The target is a WYL domain-containing protein from Actinomycetes.

Target sequence: MSCVEPTGDPVHRPEGFDLAESWREIADEVDRRRTPLEIQAICVPHGIGLLRMGLGDRLEVGGSTADGRIEVVIRGYNEHTLAGELAGLIEWLEVTGPPGVRDHLASIGNALVERYG

Starting antibody Fv, numbered sequentially along each chain: VH: DVQLQESGPSLVKPSQTLSLTCSVTGDSIYSGRVSWIRKFPGNRLEYMGYVNSSGKANYNPSLKSRISITRDTSKNQYYLDLNSVTTEDTATYYCANFMMSYWGQGTLVTVSA VL: DIVLTQSPATLSVTPGNSVSLSCRASQSVRDYRHWYQQKSHESPRLLIKYESTRMSGIPSRFSGSGSGTDFTLSINSVETEDFGMYFCQQGRRSLTTFGGGTKLEIK

Backbone model:
């Protein structure tokens, strides 16, 4: 990721400027723009590491539910590609919304059964 | 389940900084983003911003010049600082969890001379 | 950004009757639309997330419907505990917004 290059001229640096923090802020904004789709899900605790490995910063971990599973938000580029990724995570993950994504997952499941069942 | 509770002063003078704390209990350190929302007299709700599980914040642009939302993971606490307040900042302030499914009880902050 | 306009501002109803509360968005929010209830002296409570998904513990008399620009919260056979404020919310854009609210009161 490449956003802004420092000038190297200290006279133009604002007081309190932190180059590393500025780059991180810019990178975060670009990432949010490129993955605008969010979905909510719940994940078994032992699946969090696997989700992080595959999803990286697109995964946001929340608190526990009453049954001990972990609330998560997952960002994606579009519904089609995200649904494919989520289908592969079915063993650890249950999508709780929005319904469009859940419907898409069901469609994938039906197609898989038809092709391979 | 997650429980949230706001604390801080109920009266703040104009031009001062309003500082509130959200304490999160009933859950592990897996708490995700915590949002701050305020309700003005007249029942209008305004989303103020959040800080997420990695400490990154995102703010309502109308407040960006004077708002700070931070966290202390060791205490499971989240902080709202609003600088340079005016009487128009009088509101009930709430914190809410990751999914906005649990809200704190709210704390009324009055900005008055 | 996205403006949510709720109507009516106040809705008077006799318990046992059914009502519908409307929310209009200035642009489509797809199924990223949520409903909250706030009773006197209480915090807001999430009733419906993502168009039509009832939260755990919310009675089946509450339902959400509509489109990404015109959506509705329906309460079938209003009960006395249902009176209070109702807010819609959009979560499609990074800055979430709320509607101005509808007060549900006894007729």

All structures and binding effects described here are computed, not measured.

## Trial 1: CDR-H2, L2 and L3

VH S53->N / VL Y50->F / VL T96->Y is computed to be favorable and becomes the baseline. VH N53 packs against target E60, which the serine only grazed. VL F50 still lies against target Q40 and the G97-P98-P99 stretch, but without a hydroxyl it loses the hydrogen bond to Q40. VL Y96 just reaches target E38. The added contact may outweigh the lost bond, though no single mutation can take the credit.

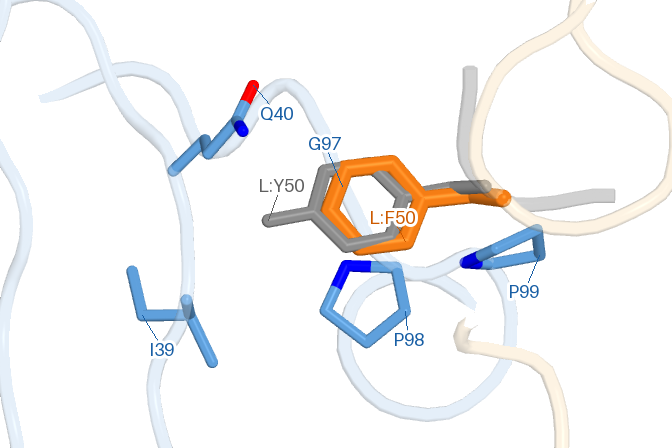
VL Y50->F beside target Q40, G97, P98 and P99, with the old side chain in gray, the new one in orange and target residues in blue. Each close-up shows one of several predicted models, with close polar atoms joined by dashes; the text follows the consensus of the predictions, so the two can differ.

## Trial 2: CDR-H1 and H3

With VH Y30->F / VH M99->D, predicted affinity decreases. VH Y30 rested on target G62, whereas phenylalanine only brushes G63. VH M99 packed against target Q40 and E71; the shorter aspartate hardly reaches Q40, and its charge is probably unwelcome near E71. The pose shifts, costing CDR-H1 its hydrogen bonds to the backbone of target V61 and S64.

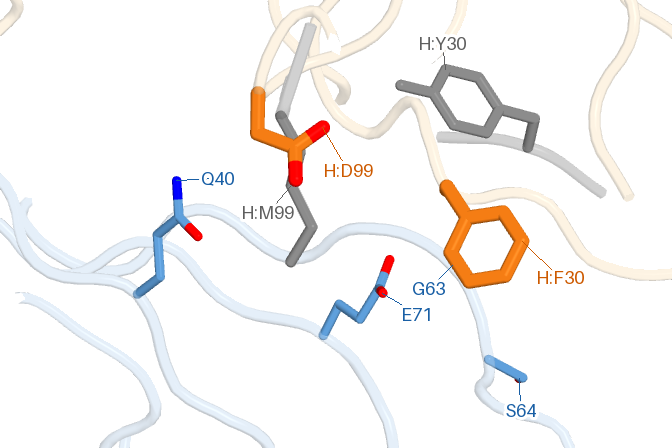
VH M99->D / VH Y30->F near target Q40, G63, S64 and E71, with the old binder laid onto the new pose.

## Trial 3: Charged residues in CDR-H1 and L1

VH D27->E / VL R30->L scores about level with the baseline, which stays in place. VH D27 touched target G63 and hydrogen-bonded to the S64 backbone, while VL R30 formed a salt bridge with target E79. Neither replacement makes a steady contact, and VL D31 ends up near the like-charged E79. Since these losses cost so little, the original contacts appear dispensable.

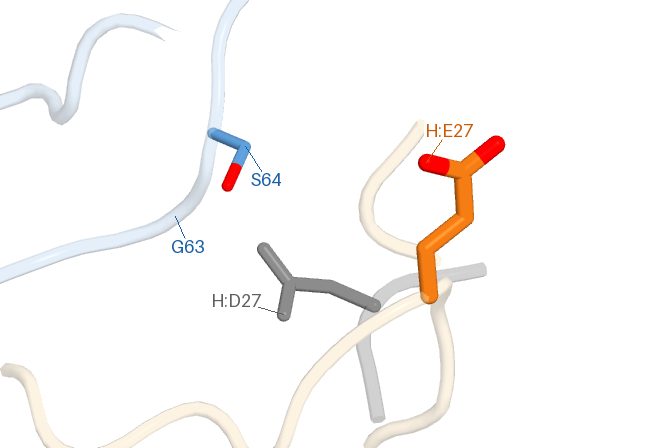
VH D27->E beside target G63 and S64.

## Trial 4: VL 30 and 50

VL R30->H / VL F50->I is far less likely to bind, by the model. No reliable pose emerges, so the new contacts are unknown. The salt bridge from VL R30 to target E79 was expendable in trial 3, which points suspicion at VL 50. A branched isoleucine may be unable to cover target Q40 and G97 to P99 as a flat ring does.

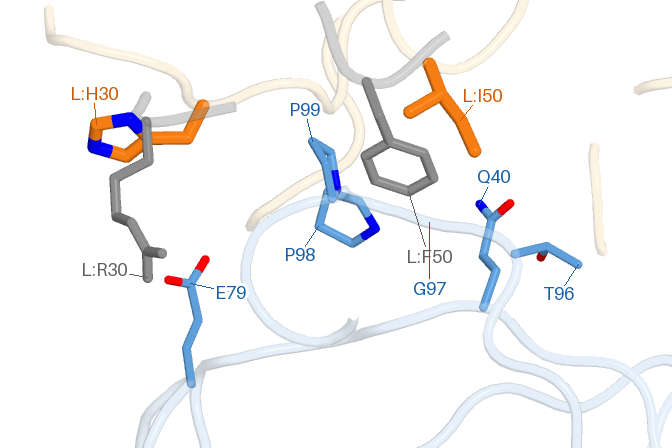
VL F50->I / VL R30->H with target Q40, E79, G97, P98 and P99.

## Trial 5: Phenylalanines in CDR-H3 and L2

Predicted affinity drops steeply for VH F98->E / VL F50->L, and the model cannot place the antibody with confidence. VH F98 sat against target V61, G62, E71, V72 and V73. Glutamate would bring a negative charge to this largely nonpolar patch, right beside E71. VL 50 also loses its ring, so either mutation could be responsible.

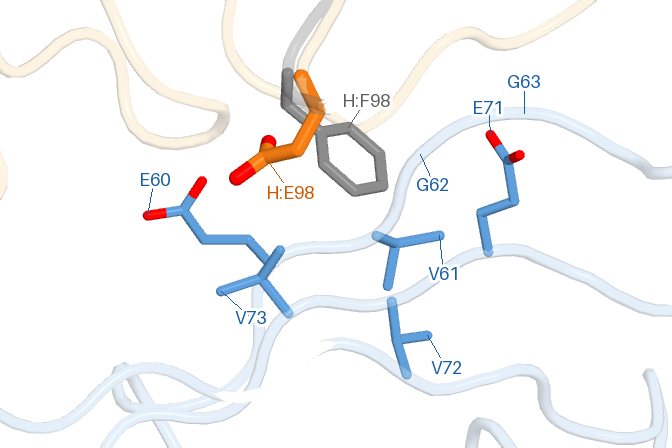
VH F98->E near target V61, G62 and E71 to V73, with the variant laid onto the baseline pose.

## Trial 6: CDR-H2 and L1

VH N53->K / VL R30->M / VL D31->F scores far below the baseline, with no dependable pose. Before the change, VH N53 packed on target E60 and VL R30 paired with target E79. VL D31 nestled against target P98 and P99 and hydrogen-bonded to the G100 backbone. Phenylalanine cannot make that bond and may crowd the prolines, a plausible cause even though VL 50 keeps its ring.

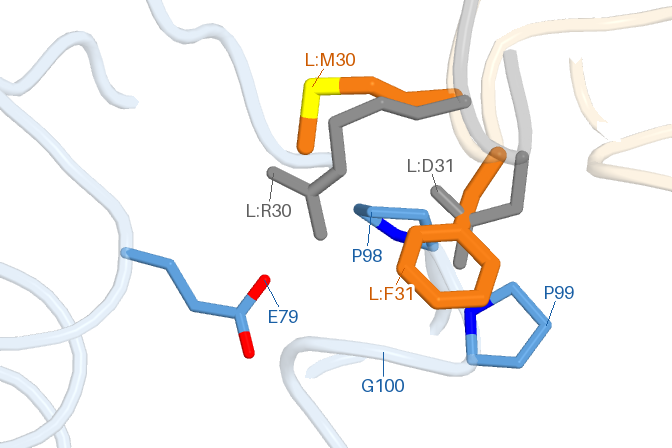
VL D31->F / VL R30->M near target E79 and P98 to G100, with the variant laid onto the baseline pose.

## Trial 7: VH 33 and VL 50

VH R33->Y / VL F50->I is computed to be strongly unfavorable, and the binding mode becomes uncertain. VH R33 formed salt bridges with target E38 and E60, which a neutral tyrosine cannot replace. That looks costly, but the isoleucine at VL 50 also featured in trial 4, so the arginine's own contribution is unresolved.

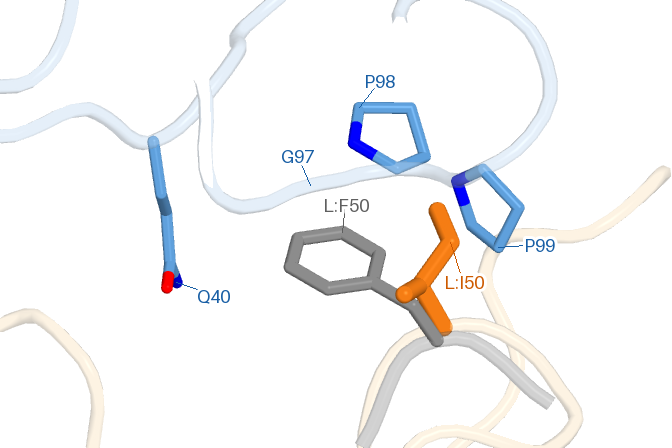
VL F50->I near target Q40 and G97 to P99, with the variant laid onto the baseline pose.

## Trial 8: CDR-H1, H2 and L2

For VH G32->W / VH N53->Y / VL F50->H, the model finds binding much less likely and settles on no clear pose. VH G32 lay close enough to target V61 for a hydrogen bond between their backbones, so tryptophan may not fit. Tyrosine adds further bulk near target E60. Histidine retains a ring at VL 50, but offers the target's prolines a smaller, more polar one.

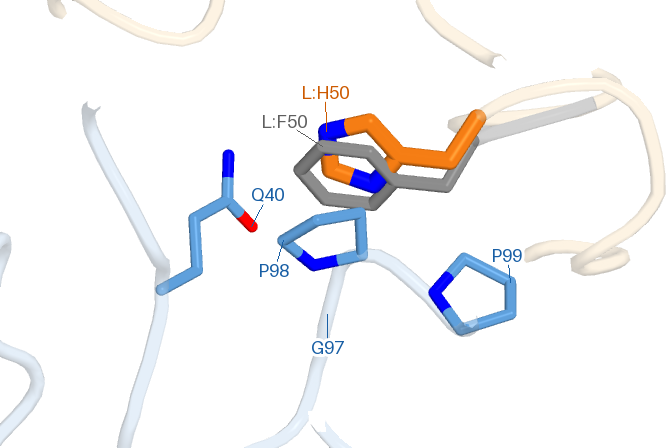
VL F50->H near target Q40 and G97 to P99, with the variant laid onto the baseline pose.

## Trial 9: VH 50, VL 31 and VL 50

VH Y50->D / VL D31->T / VL F50->P brings a large decrease in predicted affinity and leaves no trustworthy pose. VH Y50 only skimmed target R32. The VL mutations seem likelier culprits, because together they replace the aspartate and the aromatic ring that met target P98 and P99. Proline could also distort CDR-L2.

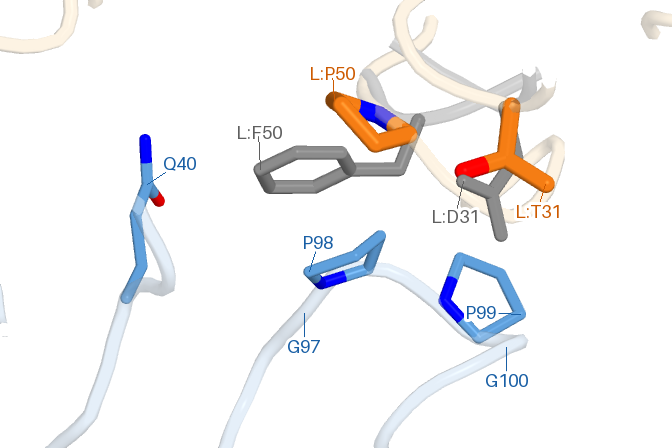
VL F50->P / VL D31->T near target Q40 and G97 to G100, with the variant laid onto the baseline pose.

## Trial 10: Along CDR-H1

VH D27->G / VH S31->A / VH G32->T scores below the baseline. VH S31 and G32 both hydrogen-bonded to the backbone of target V61, but alanine and threonine make only glancing contact there. VH G27 no longer holds target G63 or S64, and VH Y30 slips off target G62. The loop seems to lose its grip on this strand without gaining packing in return.

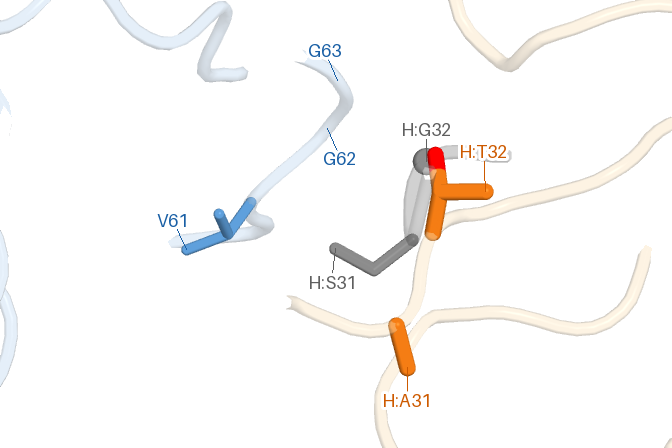
VH G32->T / VH S31->A beside target V61, G62 and G63.

## Trial 11: CDR-H2, L1 and L3

By the model, VH N53->H / VL D31->I / VL R92->Y is far less likely to bind. There is no convincing pose to inspect. VH N53 had packed on target E60, and VL R92 had only grazed target P36. Isoleucine at VL 31 cannot supply the side-chain hydrogen bond to target G100. Every replacement of D31 so far accompanies a steep fall, although always alongside other mutations.

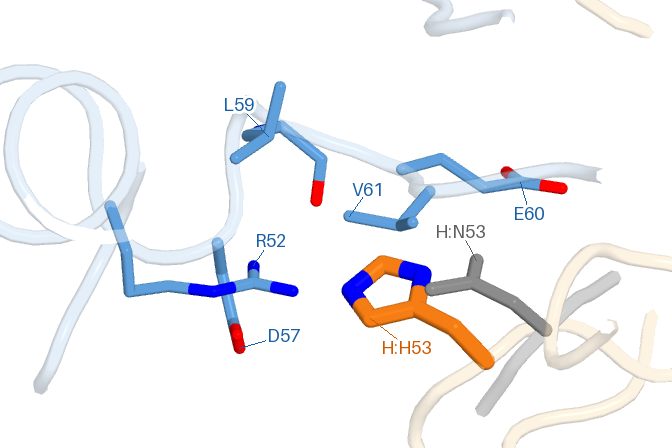
VH N53->H with target R52, D57, L59, E60 and V61.

## Trial 12: VH 27, VH 29 and VL 50

VH D27->S / VH I29->L / VL F50->V is computed to be highly unfavorable, again without a credible pose. The contacts of VH D27 looked dispensable in trial 3, and VH I29 scarcely touched target G62. The simplest reading is that valine is too small to cover target Q40 and G97 to P99 from VL 50.

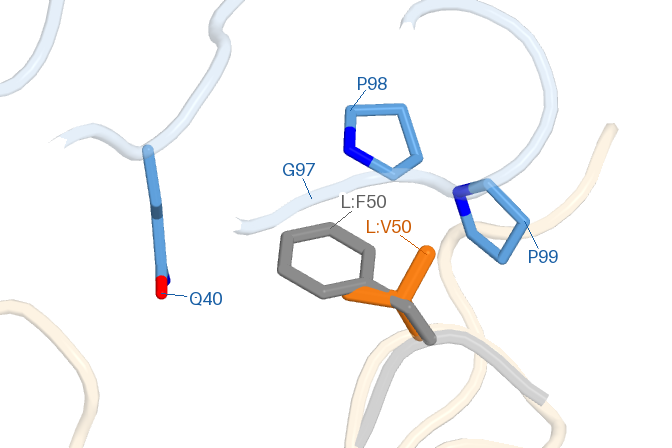
VL F50->V near target Q40 and G97 to P99, with the variant laid onto the baseline pose.

## Trial 13: VH 32 and VL 50

Predicted affinity increases with VH G32->V / VL F50->Y, and this becomes the baseline. The restored VL Y50 keeps the ring's packing and regains the hydrogen bond to target Q40. VH V32 trades glycine's backbone bond for packing against target E60, G62 and E71 to V73.

The pose shifts: VH N52 now hydrogen-bonds to target E60, VH N53 to the V61 backbone and VH Y30 to the G63 backbone, while VH D27 lets go of target S64. Compact, nonpolar valine may suit this spot better than polar threonine or bulky tryptophan, but none of them is tested alone.

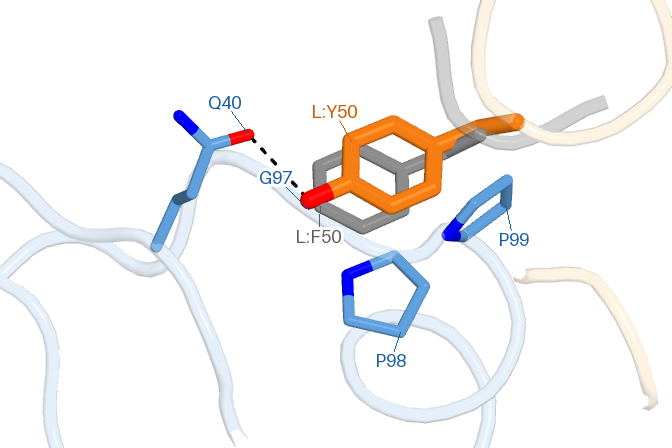
VL F50->Y beside target Q40, G97, P98 and P99.

## Trial 14: CDR-H1, H2 and L3

VH V34->W / VH N53->S / VL S94->M scores above the baseline and is carried forward. VH 34 makes no steady target contact before or after. Serine at VH 53 preserves asparagine's hydrogen bond to the target V61 backbone. VL M94 loses serine's faint contact with target P36 and E38, and the bond from VH Y30 to target G63 disappears. The contacts do not explain this gain.

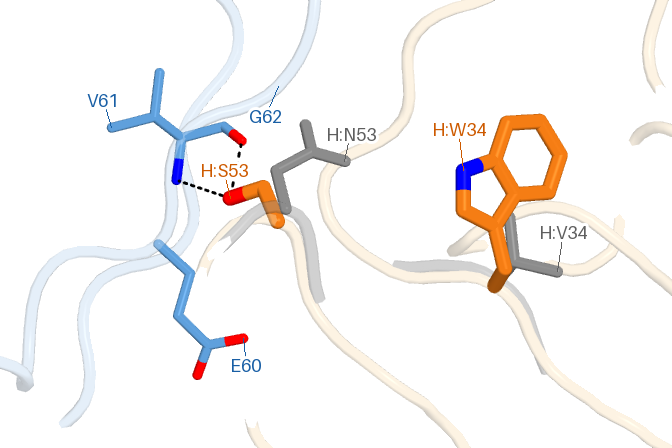
VH N53->S / VH V34->W with target E60, V61 and G62.

## Trial 15: Along CDR-L3

VL R92->Y / VL L95->E is more likely to bind, by the model, and takes over as the baseline. VL Y92 packs against target L37, where arginine had only brushed P36. Neither leucine nor glutamate at VL 95 holds a target contact. Nearby, VL R93 and M94 settle onto target P36, and M94 also reaches target R75.

CDR-H2 gives up some contact, but closer packing of CDR-L3 on a nonpolar patch plausibly compensates. The same tyrosine appeared in trial 11, so that decline probably came from its companions or the different background.

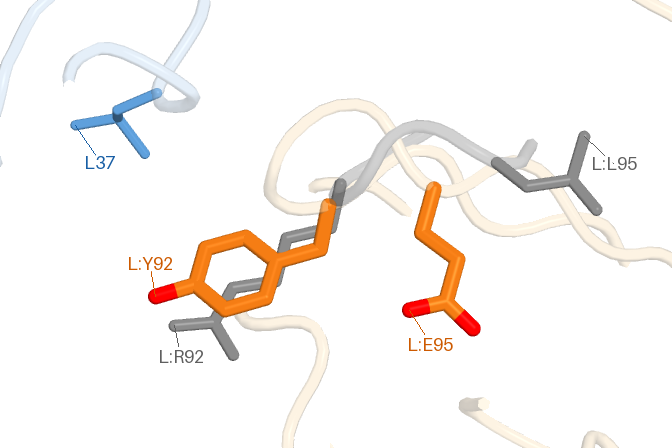
VL R92->Y / VL L95->E with target L37.

## Trial 16: CDR-H3 and L3

VH F98->L / VL R93->L leaves predicted affinity about unchanged and is not kept. Leucine at VH 98 packs on target Q40 and V73, just as phenylalanine does in this baseline, suggesting that a ring is optional here. VL L93 retains the contact with target P36 and adds L37, without evident benefit.

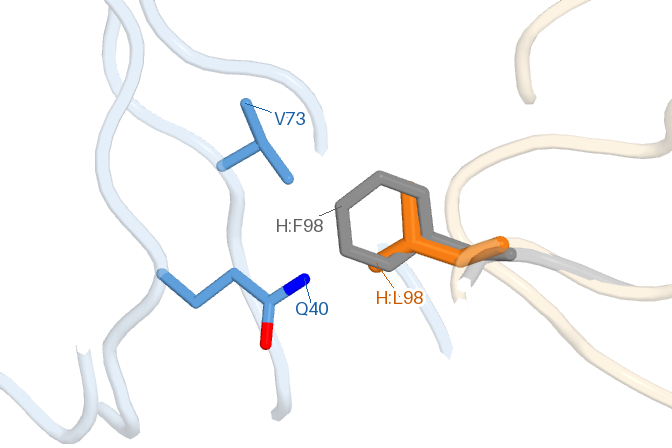
VH F98->L beside target Q40 and V73.

## The resulting design

The best design is the baseline from trial 15, which scores far above the start and has a confidently modelled interface. Its net mutations are VH G32->V / VH V34->W / VL R92->Y / VL S94->M / VL L95->E / VL T96->Y.

Final sequence: VH: DVQLQESGPSLVKPSQTLSLTCSVTGDSIYSVRWSWIRKFPGNRLEYMGYVNSSGKANYNPSLKSRISITRDTSKNQYYLDLNSVTTEDTATYYCANFMMSYWGQGTLVTVSA VL: DIVLTQSPATLSVTPGNSVSLSCRASQSVRDYRHWYQQKSHESPRLLIKYESTRMSGIPSRFSGSGSGTDFTLSINSVETEDFGMYFCQQGYRMEYTFGGGTKLEIK

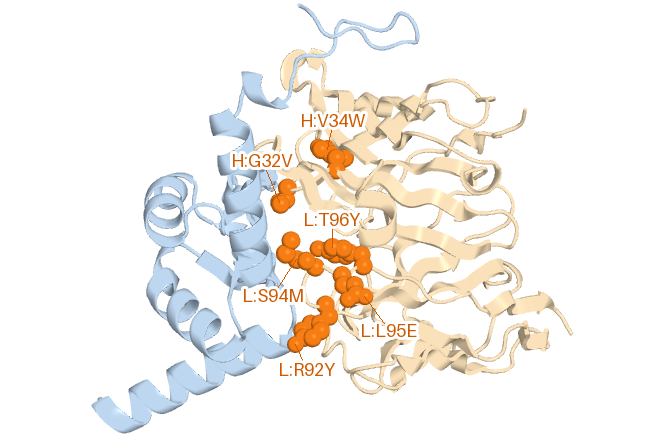
The final complex, with the target in pale blue, the binder in pale orange and side chains that differ from the start as orange spheres.

## What this target wants

Because the mutations come in groups, these preferences are inferences. At target Q40 and G97 to G100, the predictions favor a six-membered aromatic ring at VL 50, with tyrosine adding a hydrogen bond, and aspartate at VL 31 to bond with the backbone.

Around target V73 and Q40, they favor nonpolar side chains: valine at VH 32, phenylalanine or leucine at VH 98, and methionine at VH 99. Target E38 and E60 pair with arginine at VH 33, while serine or asparagine at VH 53 bonds to the target V61 backbone. Target P36 to E38 is covered by VL Y32, Y92 and M94, with VL Y96 hydrogen-bonding to E38. The contacts of VH D27 and VL R30 seem optional.

The predictions argue against aliphatic residues or histidine at VL 50, replacing VL D31 or VH R33, a very bulky residue at VH 32, and acidic side chains at VH 98 or 99, close to target E71.